# Mutating a minibinder against a phage head-tail adaptor

The target is a phage head-tail adaptor.

Target sequence: MWNGSIQLGIQKEIQQNENGFEKKTYNFSEEIPAEIADTTRNDEMLGKQCGYQADISVAILSCNYHGESVFRDVATGDTYEVKRSYRTSKSMNVILTGERREHGKI

Starting binder sequence: SRRYRRIIEAFLRIFNRRKNERYRFRSLRGSLAMKEGDVTYYQFQINAKKKGDPKIWIVQQELEVVNGKVIPLTLAAVKKGEPEPIFFNLQ

The two are predicted to dock like this:
Amino acid sequence: MWNGSIQLGIQKEIQQNENGFEKKTYNFSEEIPAEIADTTRNDEMLGKQCGYQADISVAILSCNYHGESVFRDVATGDTYEVKRSYRTSKSMNVILTGERREHGKI
Amino acid sequence: SRRYRRIIEAFLRIFNRRKNERYRFRSLRGSLAMKEGDVTYYQFQINAKKKGDPKIWIVQQELEVVNGKVIPLTLAAVKKGEPEPIFFNLQ
């Protein structure tokens, strides 16, 4: 059941910092009701196999997702990189698996 | 679209009466429609205003239309700037 909310990150235009490297910044959308949950054992196994840490699982209505690569948990302020997304049966919801962006990288 | 707006507003009229609320449609943020036979399932995410509250509410709706009749399924609403949604199962 919708127990929290997230904001989806919309990447701003890529700019180079003073050293010529890419700088990615994001504008966050308005709040979207979400089901925030612990990752399953299957999520964690797939993450290990694919080289990412499955830190959070989030469900939102399909109409709210357009392939964004980052989201923020509104209650905690934590941000996550979308490492996997898939639609539930009948395509009513999208499930996002997020890896936490802890130290300012992306 | 004018069709989506009519459906959204019909849903809100039903919801407002049932729950003694006063949400008004402001703009459409996202939609999905899936038709199966004579039933069309809709999802709408909208910006709405609630009477007496200066802030925008983000409201998402699930509903079906059957023979022109709007059948509400769920509503979830979150006030801008607040993390916790309010959820209703309307079936």

All structures and effects on binding here are computed predictions, presumably reasonable but not measured.

## Trial 1

Looking at G to Q at position 30 with P to K at position 85, the predicted binding verdict is neutral. The binder's Q30 and L32 gain packing around target C63, while K85 keeps target G4 and trades W2, N3 and P33 for S5. Gains and losses may cancel. The starting binder remains the working design.

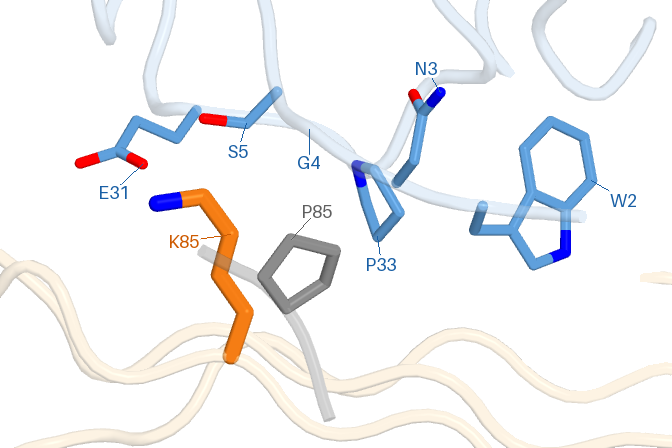
P to K at position 85 near target W2, G4, S5 and P33, with the old side chain gray, the new one orange and target residues blue. Only one of the repeated predictions is pictured each time, with dashes for its possible hydrogen bonds; a bond that most other predictions lack is treated as absent in the text.

## Trial 2

A to F at position 76: a far worse predicted binder. The alanine, on strand 4, lies against target W2 and P33. With phenylalanine the binder cannot be placed reliably, probably because the ring has no room.

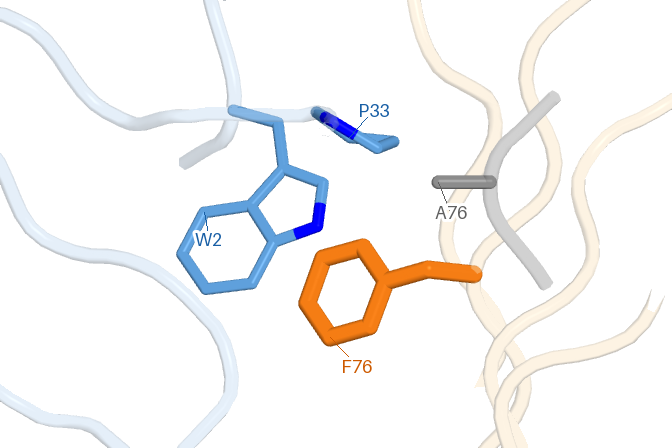
A to F at position 76, with target W2 and P33.

## Trial 3

Here I to E at position 58 is examined, and modelled binding is greatly diminished. The isoleucine, on strand 3, rests against target E30, and the mutant has no convincing docked position. Repulsion between the two carboxylates may contribute.

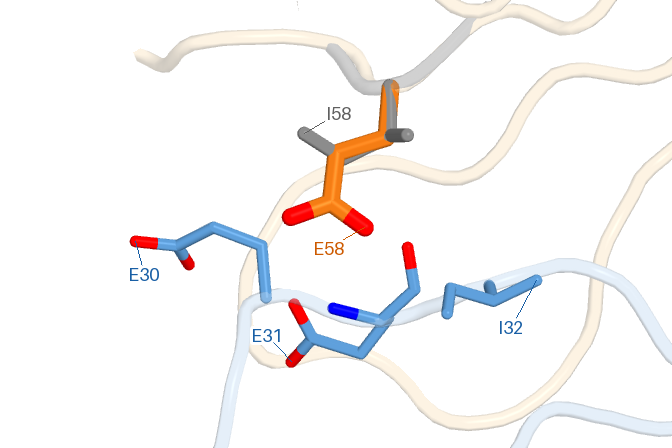
I to E at position 58, overlaid on the earlier pose beside target E30, E31 and I32.

## Trial 4

A quick pass on Y to Q at position 41: it seems to hurt predicted binding. Both side chains reach target M92 from strand 2, but an aromatic ring is plausibly a better partner for methionine than a polar amide.

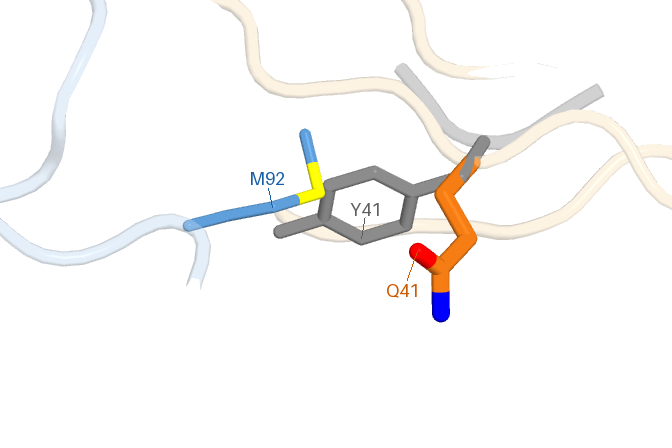
Y to Q at position 41, with target M92.

## Trial 5

P to Q at position 83 is expected to be highly detrimental to binding, relative to the working design. Glutamine preserves this loop's backbone hydrogen bonds to target S5 and its packing against target V74 and A75, so these contacts do not explain the drop. Proline's rigidity may matter.

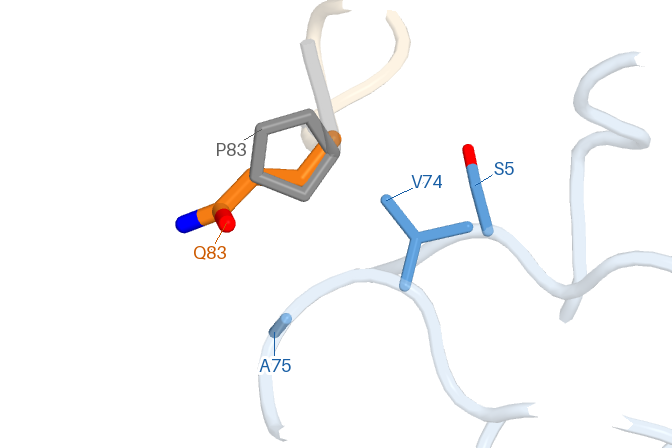
P to Q at position 83, with target S5, V74 and A75.

## Trial 6

Relative to the working design, Q to Y at position 60 is predicted to strongly disfavor complex formation. The glutamine, on strand 3, fits against target P33 and L61 and hydrogen-bonds to target N64. The mutant's placement is uncertain; presumably the bulkier tyrosine cannot reproduce that fit.

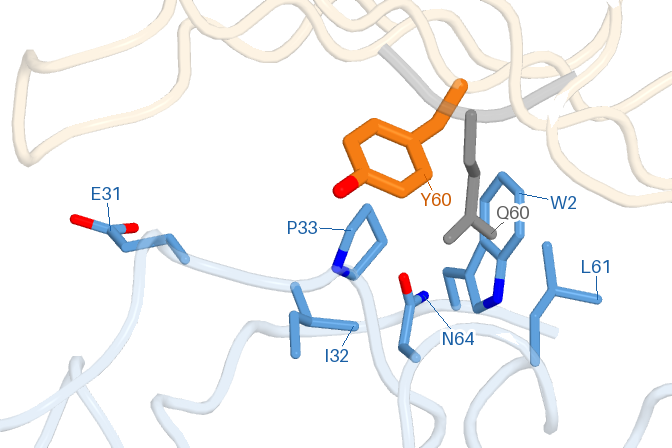
Q to Y at position 60, near target P33, L61 and N64.

## Trial 7

Looking at E to D at position 64 with E to K at position 84, the predicted verdict is favorable. Binder position 64 makes no lasting contact either way, and K84 only grazes target N3. Elsewhere, binder L32 gains target C63 and binder V78 loses target E31. Less negative charge may suit a site bearing E30 and E31, but the contacts offer no clear reason, and neither mutation can be credited alone. Both enter the working design.

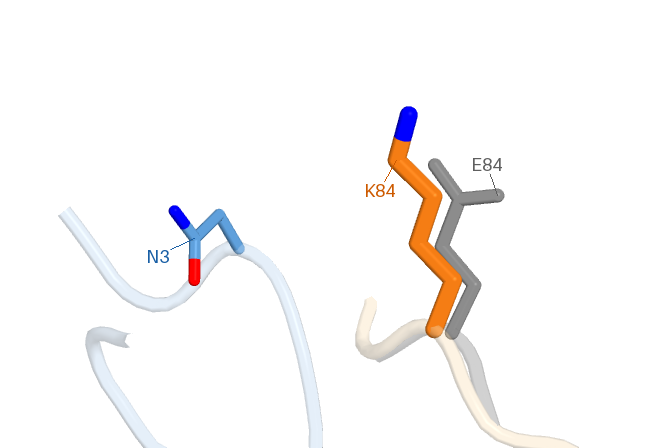
E to K at position 84, with target N3.

## Trial 8

I to M at position 58: a much worse binder, by prediction. Isoleucine leans on target E30, whereas methionine yields no dependable complex. Since an uncharged replacement also fares badly, the compact, branched shape of isoleucine probably counts.

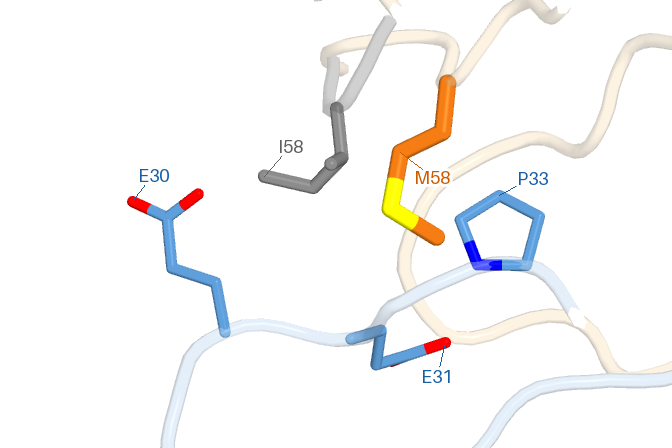
I to M at position 58, with target E30, E31 and P33.

## Trial 9

Here M to D at position 34 and P to L at position 85 are examined together, and computed binding is sharply diminished. Binder M34 only brushes target K90 and M92, while P85 sits against target W2, G4 and P33. The double mutant cannot be docked with confidence, and the two effects cannot be separated.

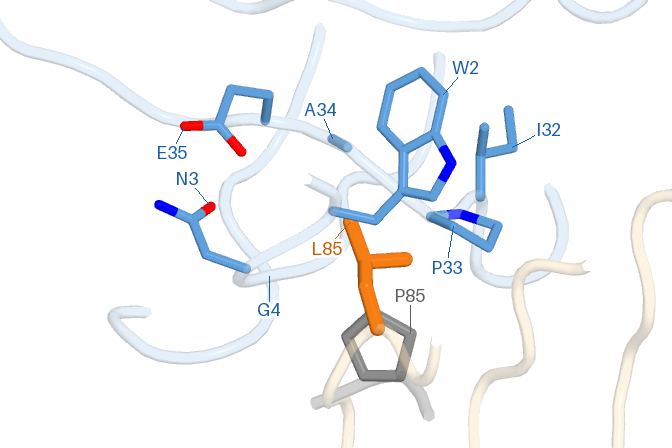
P to L at position 85, overlaid on the earlier pose near target W2, G4 and P33.

## Trial 10

A quick pass on A to L at position 76 with E to M at position 82: the pair seems to hurt predicted binding badly. No reliable arrangement emerges. Binder E82 is peripheral, just reaching target S5, E31 and V74. Leucine crowding target W2 and P33 would agree with trial 2, though it is not tested alone.

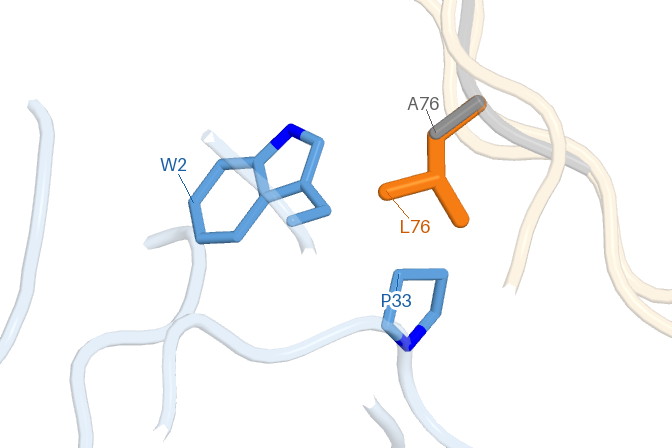
A to L at position 76, overlaid on the earlier pose beside target W2 and P33.

## Trial 11

Q to Y at position 43 is expected to be very detrimental to binding. From strand 2, the glutamine lies against target L61 and C63 and hydrogen-bonds to the target backbone at S62, C63 and M92. Tyrosine leaves the binding mode unresolved, probably because it cannot replace the amide in that network.

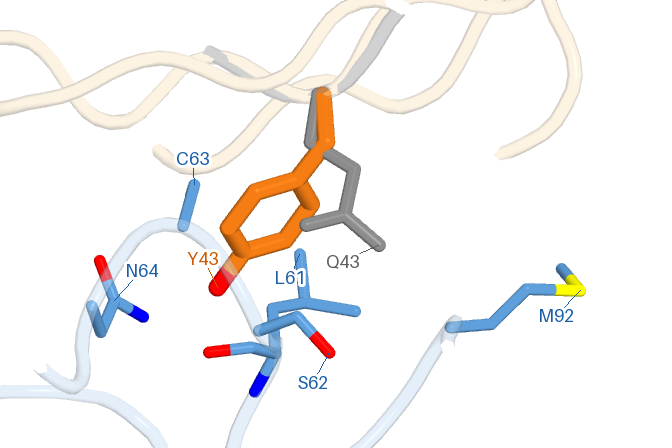
Q to Y at position 43, overlaid on the earlier pose near target L61, S62, C63 and M92.

## Trial 12

Relative to the working design, N to R at position 47 is predicted to favor complex formation. The asparagine, on strand 2, has no consistent partner. The longer, positive arginine reaches target E30, packing against it and forming a salt bridge, and binder R29 now pairs with the same glutamate. This charge complementarity likely explains the gain, and R47 is carried forward.

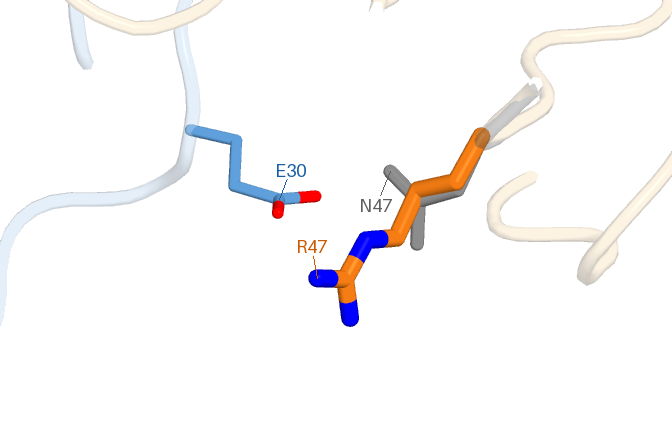
N to R at position 47, with target E30.

## Trial 13

Looking at E to K at position 62, the predicted verdict is unfavorable. Either side chain touches target L61 from strand 3, but binder Y41 loses its packing with target M92, as does binder K80 with target E30. The charge reversal may shift how the binder sits.

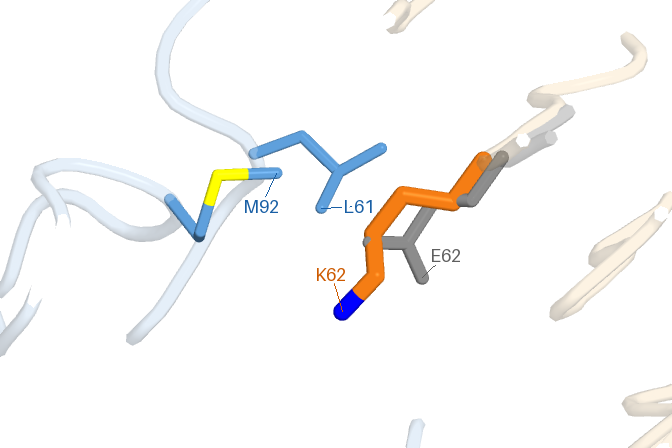
E to K at position 62, with target L61 and M92.

## Trial 14

F to Y at position 87: essentially no change in predicted binding. Both rings, on strand 5, cover target M1 and W2, and the hydroxyl appears to add little. The working design keeps phenylalanine.

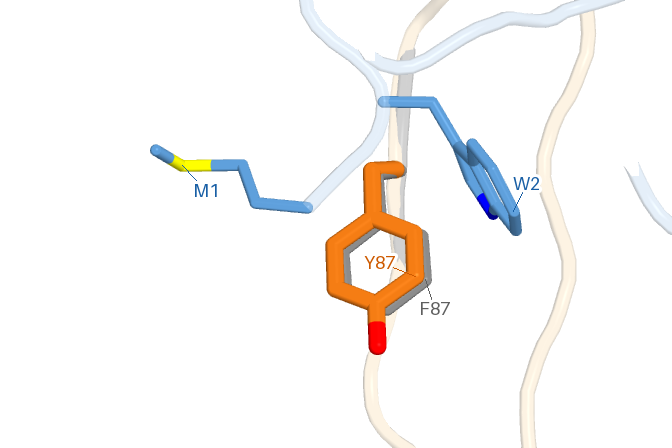
F to Y at position 87, with target M1 and W2.

## Trial 15

Here Y to V at position 41 and I to E at position 58 are examined, and modelled binding is diminished. Valine still meets target M92. Binder E58 lies against target E30 and E31, bringing like charges together, and binder R29 and R47 lose their salt bridges to E30. Repulsion is plausible, though losing the aromatic ring may also cost something.

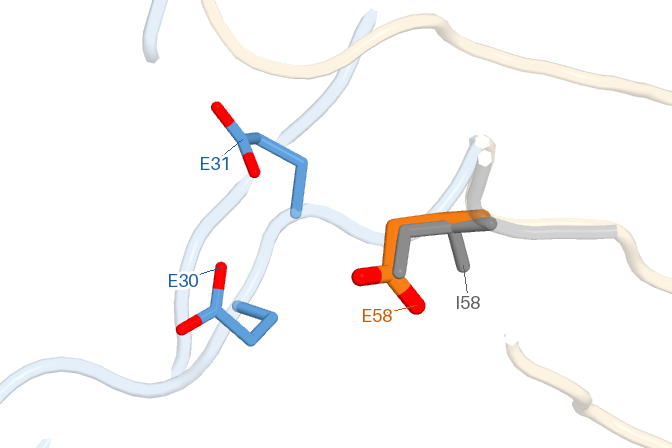
I to E at position 58, with target E30 and E31.

## Trial 16

A quick pass on Y to R at position 41 with E to K at position 62: predicted binding suffers severely. Arginine hardly engages target M92, although binder L32 and Q43 now pack there. Lysine retains target L61, and binder K80 again loses packing with target E30. The drop exceeds that for K62 alone, suggesting that R41 adds to the damage.

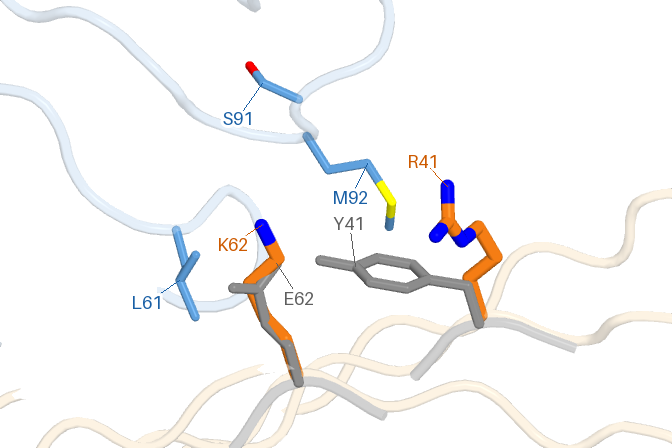
E to K at position 62 and Y to R at position 41, with target L61, S91 and M92.

## Trial 17

P to Q at position 85 is expected to be strongly detrimental to binding. Glutamine keeps proline's packing partners and even adds hydrogen bonds to the target backbone at W2 and G4. However, binder P83 loses its backbone-to-backbone bond with target S5, and binder L32 leaves target C63. Proline may help set the loop's shape, although lysine is tolerated here alongside Q30 in trial 1.

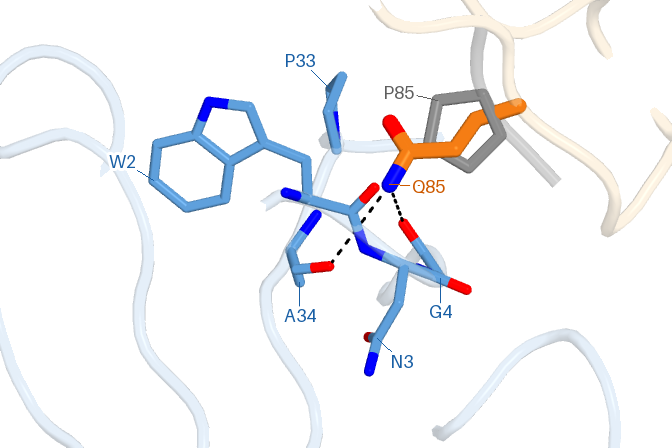
P to Q at position 85, near target W2, N3, G4 and P33.

## The final design

The best design is the working design from trial 12, carrying E to D at position 64, E to K at position 84 and N to R at position 47. It is predicted to bind far better than the start, with a confidently modelled interface.

Final sequence: SRRYRRIIEAFLRIFNRRKNERYRFRSLRGSLAMKEGDVTYYQFQIRAKKKGDPKIWIVQQELDVVNGKVIPLTLAAVKKGEPKPIFFNLQ

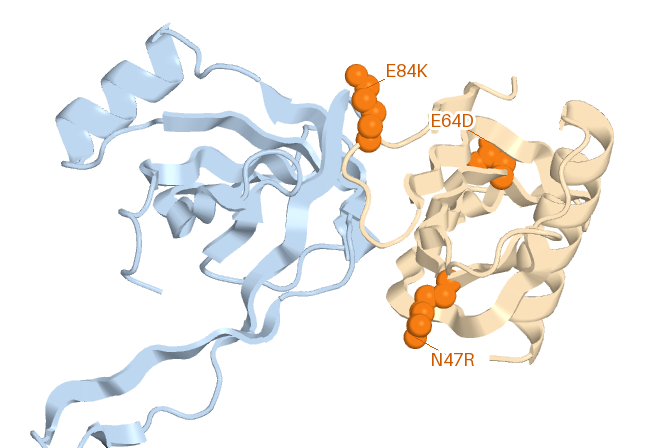
The final complex, with the target pale blue, the binder pale orange and side chains that differ from the start as orange spheres.

## What this target wants

The predictions favor positive side chains around target E30, supplied by binder R29, R47 and K80, with a branched isoleucine at position 58 alongside. Along target L61 to N64, they favor hydrogen-bonding glutamines at binder positions 43 and 60, and glutamate over lysine at 62. Target M92 is best served by an aromatic tyrosine at binder position 41.

Against target W2 and P33, binder position 76 appears to need a side chain as small as alanine, while position 87 accepts either phenylalanine or tyrosine over target M1 and W2. The binder loop running along target W2 to S5 is best left with prolines at 83 and 85.

The predictions argue against bulk at binder position 76, tyrosine at 43 or 60, glutamate or methionine at 58, and glutamine in place of either loop proline, even where it adds hydrogen bonds.